Engineer: The target is the addiction module toxin RelE: MSEASGYKPIVWVASTKRDLKEMPEDIQDEVGYALEQVQRGETPDSAEPLHGKLSGVFEIKADDEDGATYRTIYTTKIGDVIYALDAFKKKSKTGLSTPKTDLDRVEQRLKWAREHHAKQK

The starting design is a 72-residue minibinder: MTREERMAQLRREMAAIRRQMFFGPDSERAIERARRAGARLSNRDEVAIIAAVRGRFQARLRVLRRRLEALQ

Structure prediction before any mutation:
Amino acid sequence: MSEASGYKPIVWVASTKRDLKEMPEDIQDEVGYALEQVQRGETPDSAEPLHGKLSGVFEIKADDEDGATYRTIYTTKIGDVIYALDAFKKKSKTGLSTPKTDLDRVEQRLKWAREHHAKQK
Amino acid sequence: MTREERMAQLRREMAAIRRQMFFGPDSERAIERARRAGARLSNRDEVAIIAAVRGRFQARLRVLRRRLEALQ
């Protein structure tokens, strides 16, 4: 086993893991496939970067058969771990931007992740 | 069983393992067990436990991935 092929562990922030477990199984499978790629240092096709204050944060998009979009928010830019920051469902098929309340929550959890990393001794 | 059916079964098995690896309770249970045994865990110690649990699942996924590749 090569040290160079190590997989980054995931630290789940707040209710993110529980929220993902409540999603449909096919969404969990799609997110799991993407997260395994992230653990190897890759950016999955389903992931896109966020911008501005959330630079370095990515979102994985997974659609169900009814057209609802599930988002999983993560970052790999804090230490040698993946922080899974948030997971939520968007009801609408419209291209509405991410609501301010979702962005504020992600920003707060990103701050928590930075503090969590700073406390590693 | 056809090749396509066997490949689909392997993909389902791999997906189930990923669900357990990412969304199952194993990391939390390992951390809790260490704390009940009296360990004081830093954040680094918890991350190390998470990594060890992940490694066991990855070994299983590696076997299935090789089988899937051999069918393609």

Where does it sit?

Analyst: Every structure and binding outcome here is a prediction, with nothing measured. The binder's first helix lays Phe22 and Phe23 on a hydrophobic patch that includes the target's Ile10, Trp12, Leu20, Gly32 and Leu35. Nearby, binder Arg18 pairs with target Glu36, and binder Arg19 with target Glu25 and Asp29. The third helix runs past the target's His116, Pro9 and Tyr7 to reach Gln39 and Glu36.

Engineer: Is Phe23→Ser a swap I'd regret ordering?

Analyst: Probably; predicted binding gets far worse. The ring lies against the target's Trp12, Leu20, Lys21 and Gln28, whereas serine holds no lasting contact, and the binder sits differently. A small polar group presumably cannot replace that hydrophobic anchor. The starting design stays.

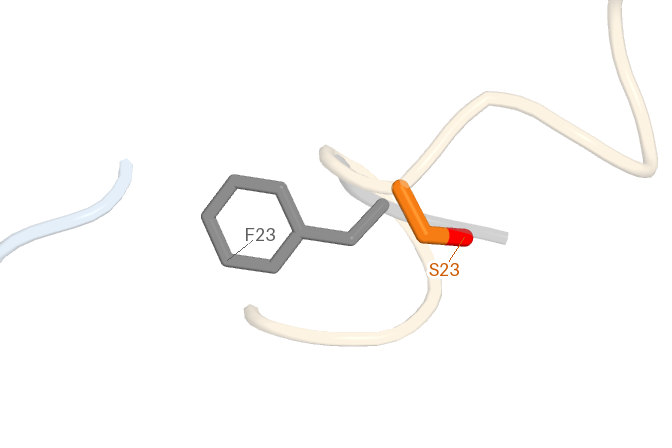
Phe23→Ser with the old binder laid onto the new pose, the old side chain gray and the new orange; target residues are blue in close-ups, but none is near enough to draw here. The close-ups each come from a single predicted structure, whose polar contacts are dashed; some don't hold up in repeat predictions, and the text doesn't count them.

Engineer: Tell me whether Ala15→Trp/Arg62→Phe leaves binding better or worse.

Analyst: Far worse, by prediction, so both are dropped. In the first helix, Trp15 keeps alanine's contact with target Asp29 and adds Tyr33, but binder Arg19 stops packing against target Gln28 and Asp29. Position 62, in the third helix, has no steady partner either way. The indole may crowd its neighbour, though neither swap can be blamed alone.

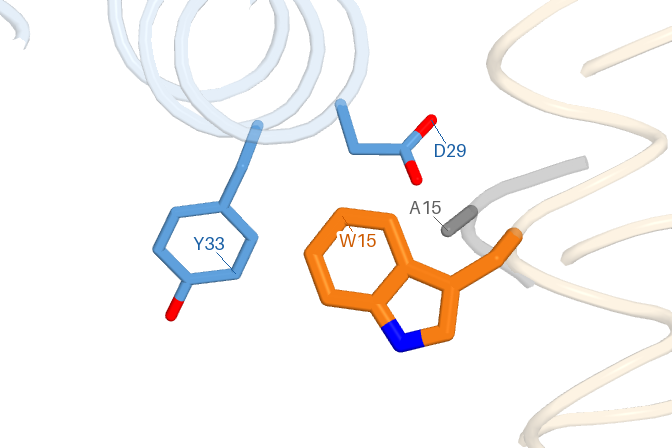
Ala15→Trp with target Asp29 and Tyr33.

Engineer: Is Val47→Tyr predicted to strengthen or weaken binding?

Analyst: To weaken it, so valine stays. This third-helix valine rests on target Pro9 and Val81, while tyrosine only grazes Val11, His116 and Gln120. Hydrogen bonds to target Trp12 and His116 also disappear, along with the salt bridge to Glu25. That suggests the longer side chain nudges the binder out of place.

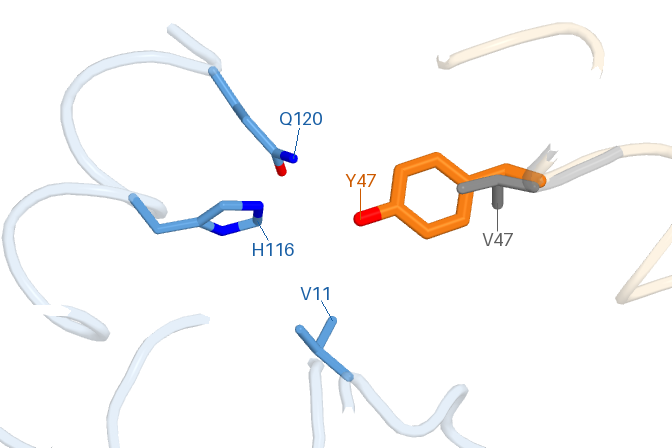
Val47→Tyr with target Val11, His116 and Gln120, the old binder laid onto the new pose.

Engineer: Is this a worse binder after Gln58→Ala?

Analyst: No, it is predicted to bind better, and it becomes the best design so far. Alanine, in the third helix, gives up a hydrogen bond to target Gln39 but still touches Tyr7. Binder Phe22 gains packing against target Trp12, and binder Leu61 against target Glu36, although some packing around target Asp29 goes. A smaller side chain may let the helices settle more comfortably.

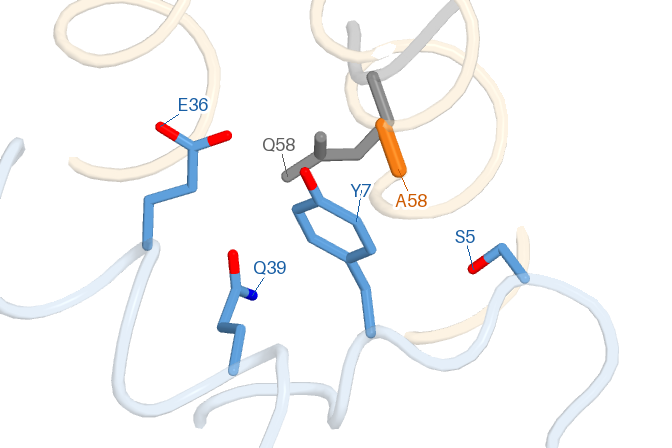
Gln58→Ala with target Ser5, Tyr7, Glu36 and Gln39.

Engineer: On that design, does Phe22→Leu/Arg65→Lys help or hurt?

Analyst: It hurts predicted binding badly, and neither is kept. Leu22 retains target Gly32 and Leu35 but loses phenylalanine's contacts with Ile10, Trp12, Glu36 and Gln39. In the third helix, Lys65 preserves arginine's bonds to target Tyr7 and Glu36, while no longer packing against Arg40. Poorer coverage of the hydrophobic patch is a plausible cause, but this step doesn't separate the swaps.

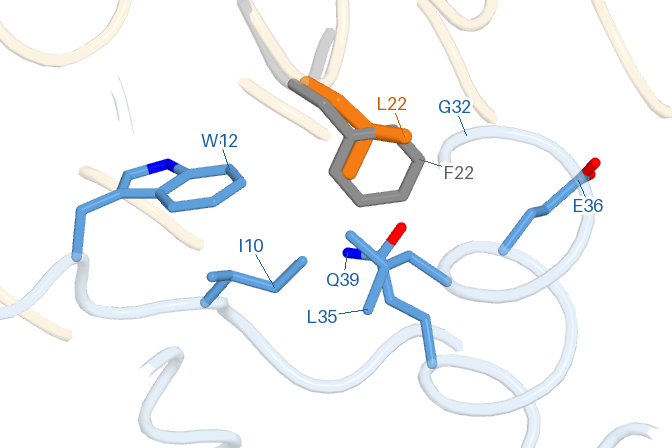
Phe22→Leu with target Ile10, Trp12, Gly32, Leu35, Glu36 and Gln39.

Engineer: Would you expect Ala58→Tyr to destabilise the complex?

Analyst: Yes, it is predicted to, so alanine stays. Tyrosine touches target Ala4 as well as Tyr7, but binder Arg65 loses its hydrogen bond to that Tyr7, and binder Leu61 comes off target Glu36. With alanine ahead of both glutamine and tyrosine, this position seems to suit something small.

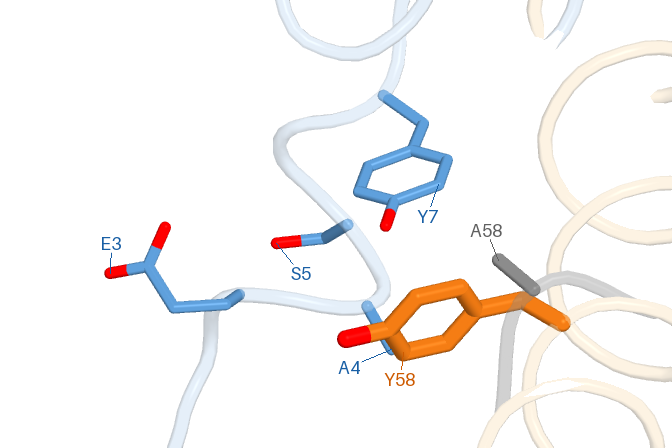
Ala58→Tyr with target Glu3, Ala4, Ser5 and Tyr7.

Engineer: Would I regret ordering Ala48→Arg?

Analyst: Not really; predicted binding is about unchanged. Neither residue engages the target steadily from this third-helix position, so the added charge apparently finds no partner. Alanine stays.

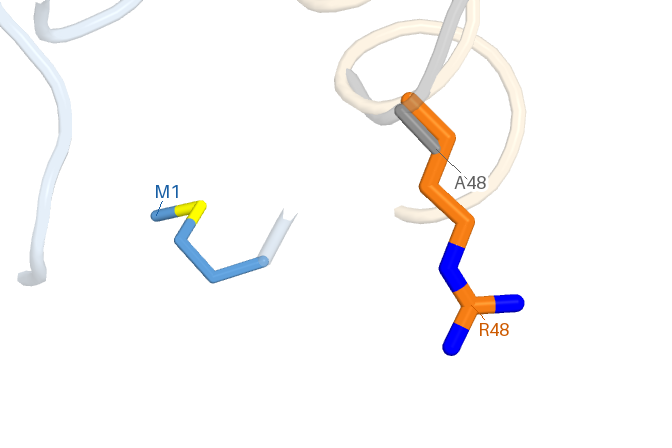
Ala48→Arg with target Met1.

Engineer: Does Val47→Trp/Leu61→Arg leave binding better or worse than the best design so far?

Analyst: Far worse in the prediction, and the pair is dropped. Beforehand, binder Val47 skims the surface around target Pro9 and Val81, and binder Leu61 leans on target Glu36. Afterwards the binder cannot be placed reliably, so there are no new contacts to interpret. Too much bulk at 47 would fit the tyrosine result, but that is a guess.

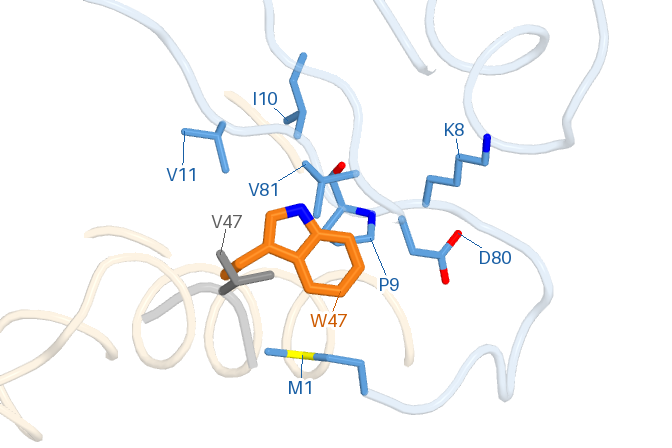
Val47→Trp laid onto the earlier design's pose, with target residues including Pro9, Val11 and Val81.

Engineer: Should Ala15→Ser/Arg44→Ile strengthen or weaken binding?

Analyst: It is predicted to weaken it greatly, so neither carries forward. Binder position 15 brushes target Asp29 before and after, and position 44, early in the third helix, stays against target Gln120. Binder Arg65 loses its packing with target Arg40, but the contacts don't explain so large a drop.

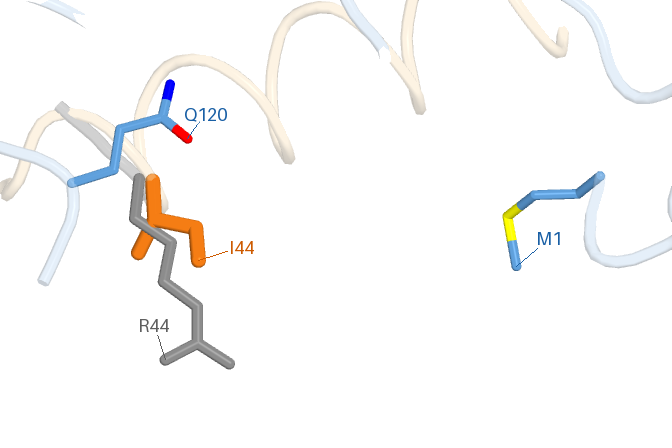
Arg44→Ile with target Met1 and Gln120.

Engineer: Is the binder worse after Phe22→Ile/Arg54→Gln?

Analyst: No, modelled binding is better, making this the best design so far. Ile22 covers most of phenylalanine's patch, including target Ile10 and Trp12, though it loses Gln39 and the backbone hydrogen bond to Trp12. In the third helix, Arg54 rests against target Pro9 and Gln39, whereas Gln54 hydrogen-bonds to Gln39 and the backbone of Ile10. An amide may suit that exposed strand backbone, but the gain belongs to the pair.

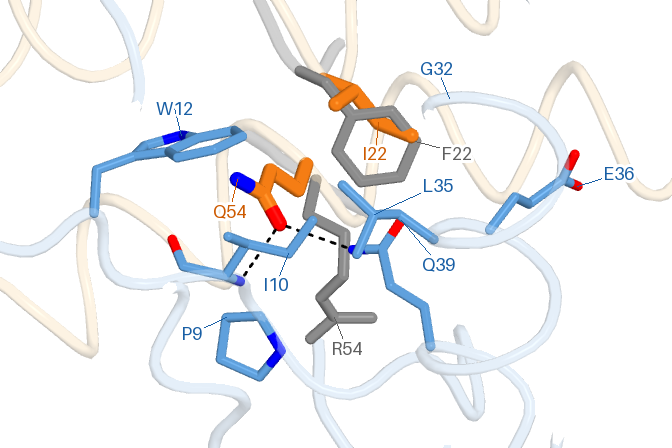
Phe22→Ile/Arg54→Gln with target residues including Pro9, Ile10, Trp12 and Gln39.

Engineer: From there, does Phe23→Trp/Ala52→Tyr help or hurt?

Analyst: Neither, by prediction, so they aren't adopted. Trp23 occupies phenylalanine's site, trading packing against target Lys21 for Val31 and a hydrogen bond to the Gln28 backbone. Binder Arg18 loses its salt bridge to target Glu36. Position 52, in the third helix, makes no lasting contact with either side chain.

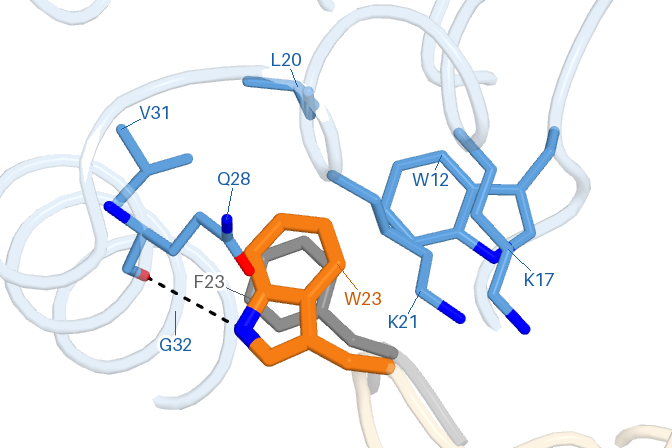
Phe23→Trp with target residues including Trp12, Leu20, Gln28 and Val31.

Engineer: Would Phe23→Trp alone destabilise the complex?

Analyst: No, computed stability stays about the same, and phenylalanine remains. The indole makes the same trade, while binder Ile22 again loses target Ile10, so gains and losses may cancel. Set beside serine, this suggests that either large aromatic ring can serve as the anchor.

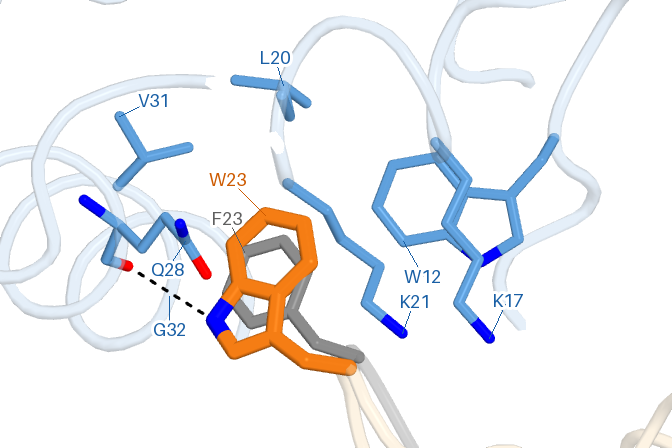
Phe23→Trp alone, with target residues including Trp12, Lys21, Gln28 and Val31.

Engineer: Is Asn43→Ala/Ala48→Phe an order I'd regret?

Analyst: Not really; expected binding hardly moves, and neither is kept. Near the start of the third helix, Ala43 loses asparagine's hydrogen bond to the target's His116 backbone but touches His116 and Lys119. Binder Phe48 finds no steady partner. That hydrogen bond looks dispensable.

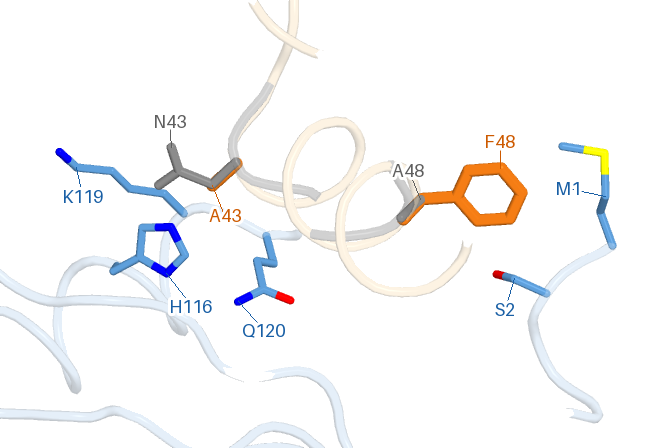
Asn43→Ala/Ala48→Phe with target Met1, Ser2, His116, Lys119 and Gln120.

Engineer: Tell me whether Ile22→Trp/Ile50→Val comes out better or worse.

Analyst: Far worse for predicted binding, so both isoleucines stay. Trp22 keeps much of the patch and adds hydrogen bonds to target Lys17 and Gln39. However, binder Phe23 loses target Trp12 and its backbone hydrogen bond to Lys21. Position 50, in the third helix, only skims the target strand either way. Tryptophan may unseat the neighbouring anchor, though the valine could contribute too.

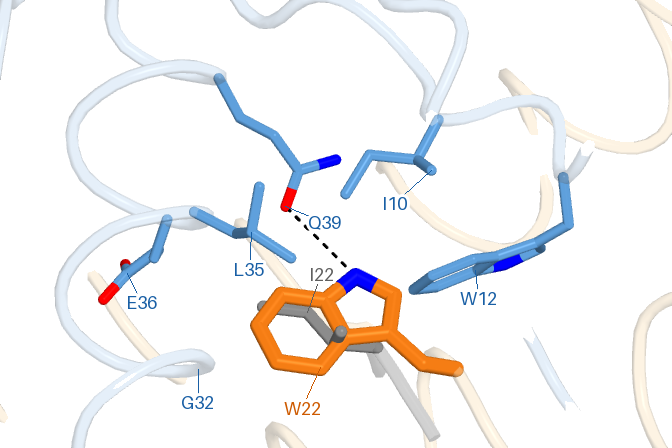
Ile22→Trp with target Ile10, Trp12, Gly32, Leu35, Glu36 and Gln39.

Engineer: Is Ala48→Gly predicted to strengthen or weaken binding?

Analyst: Neither; predicted binding stays about level, and alanine is retained. Glycine, like alanine, has no steady hold on the target. It often makes a helix less stable, but no binding penalty shows in this prediction.

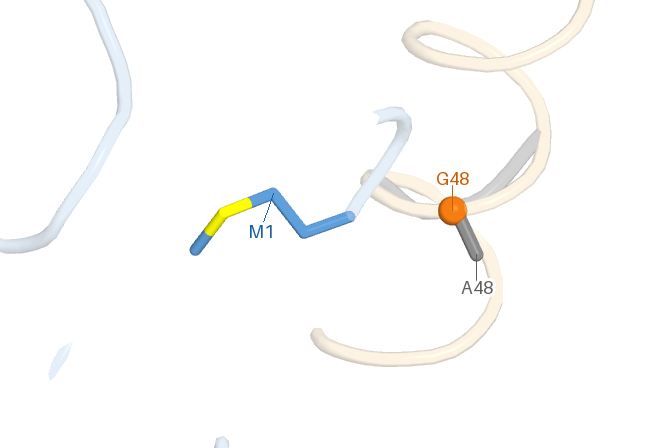
Ala48→Gly with target Met1.

Engineer: Is it a worse binder after Asn43→Pro/Arg67→Glu?

Analyst: No, it is modelled to bind about the same, so the best design so far stands. Pro43 behaves like alanine, touching target His116 and Lys119 without the hydrogen bond. Proline is probably tolerated because the helix is just beginning there. At that helix's far end, position 67 stays clear of the target with either charge.

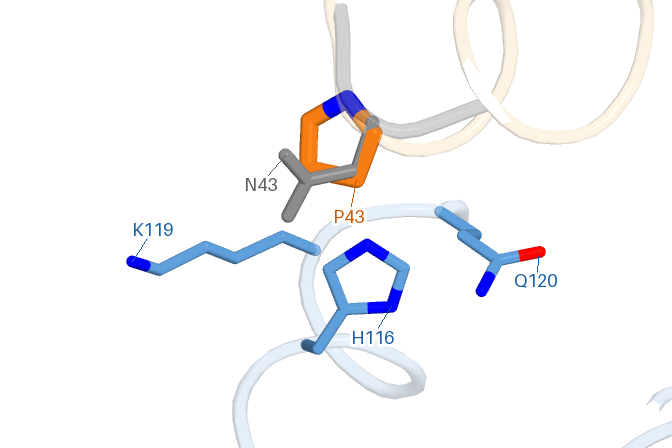
Asn43→Pro with target His116, Lys119 and Gln120.

Engineer: Does Val47→His/Leu61→Tyr help or hurt?

Analyst: Neither, as predicted, and the step isn't kept. Light touches become firmer: binder His47 sits against target Val11 and Val81 and hydrogen-bonds to His116, while binder Tyr61 meets target Glu36. Yet binder Arg18 loses its salt bridge to that Glu36, and binder Arg65 its hydrogen bond to target Tyr7, perhaps offsetting the gains. A smaller ring can apparently fit at 47, at least in this pairing.

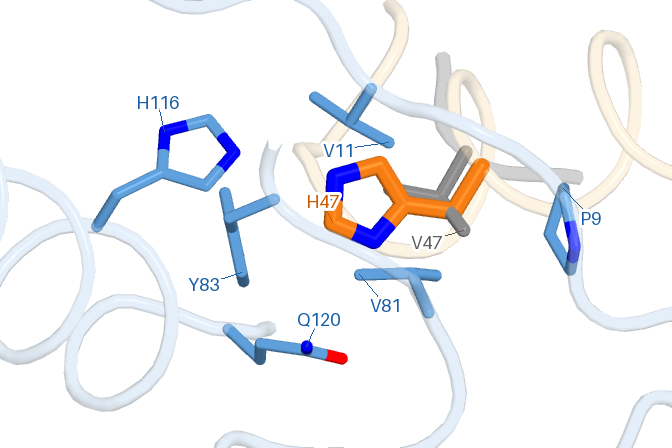
Val47→His with target residues including Val11, Val81 and His116.

Engineer: Would you expect Ile22→Phe/Asn43→Ala to destabilise the complex?

Analyst: No, predicted stability is about equal, so the design stays as it is. Phe22 covers isoleucine's patch plus target Gln39, and Ala43 again exchanges its hydrogen bond for contact with target Lys119. Phenylalanine and isoleucine seem comparable here, hinting that binder Gln54 drives the earlier gain, although the swap at 43 prevents a clean comparison.

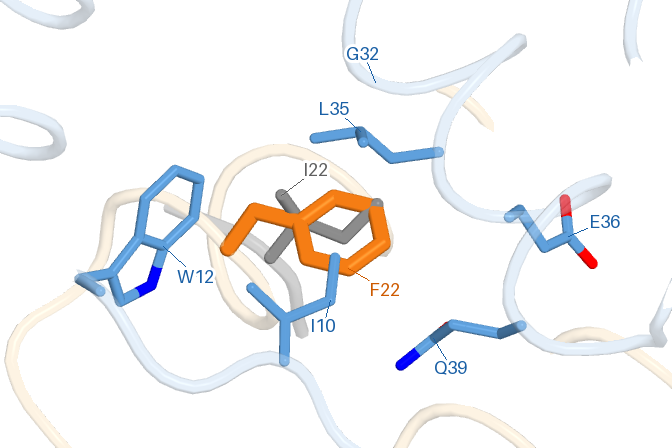
Ile22→Phe with target Ile10, Trp12, Gly32, Leu35, Glu36 and Gln39.

Engineer: Would I regret ordering Arg18→Ile/Gln54→Met?

Analyst: Not really; computed binding is much the same, and neither is adopted. Ile18 keeps arginine's packing against target Gly32, Tyr33 and Glu36 without the salt bridge. Met54 replaces glutamine's hydrogen bonds with packing against target Pro9 and Ile10. Nonpolar contact may make up for the lost polar bonds.

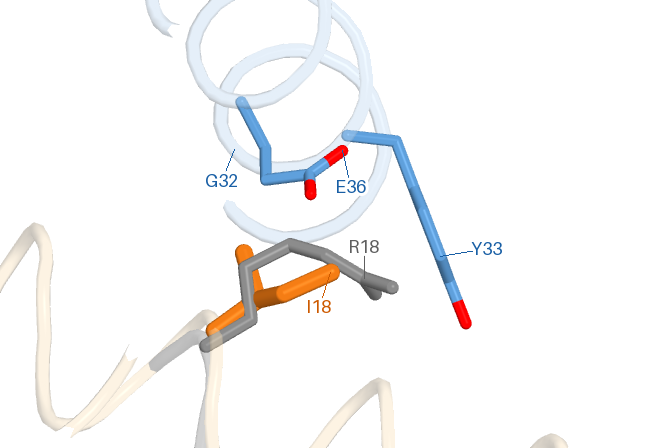
Arg18→Ile with target Gly32, Tyr33 and Glu36.

Engineer: Which design is best overall?

Analyst: The one carrying Phe22→Ile/Arg54→Gln/Gln58→Ala. It is predicted to bind far better than the start, with a confidently modelled interface. Its sequence is: MTREERMAQLRREMAAIRRQMIFGPDSERAIERARRAGARLSNRDEVAIIAAVQGRFAARLRVLRRRLEALQ

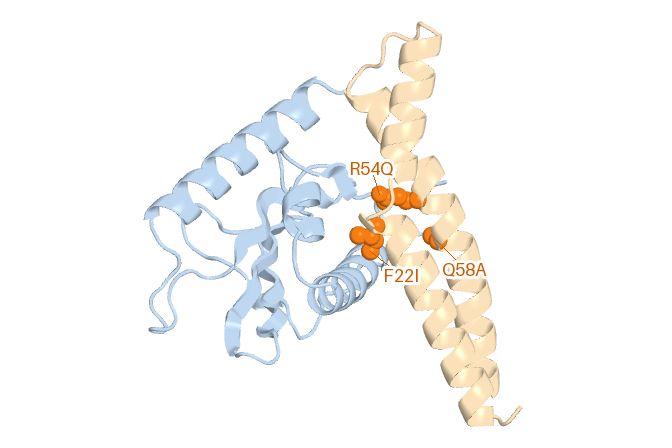
The whole final complex, target pale blue and binder pale orange, with side chains that differ from the start as orange spheres.

Engineer: So what does this target want from a binder?

Analyst: The predictions favor hydrophobic side chains over the target's Trp12 patch: isoleucine or phenylalanine at binder position 22, and phenylalanine or tryptophan at 23. They favor a small residue at 58, against target Tyr7. At 54, glutamine can hydrogen-bond to the target strand, while methionine packing there does about as well alongside Ile18. Around this core, binder Arg18, Arg19 and Arg65 pair with the target's acidic residues, though the Arg18 salt bridge looks replaceable. Binder positions 43, 48, 52 and 67 tolerate the swaps tried.

The predictions argue against serine at 23 and tyrosine at 47 or 58. Leucine or tryptophan at 22, tryptophan at 47 and both swaps at 15 also fare badly, but they appear only in pairs, so their share of the blame is uncertain. Added bulk often gains a local contact while costing others, so judge each swap across the whole interface.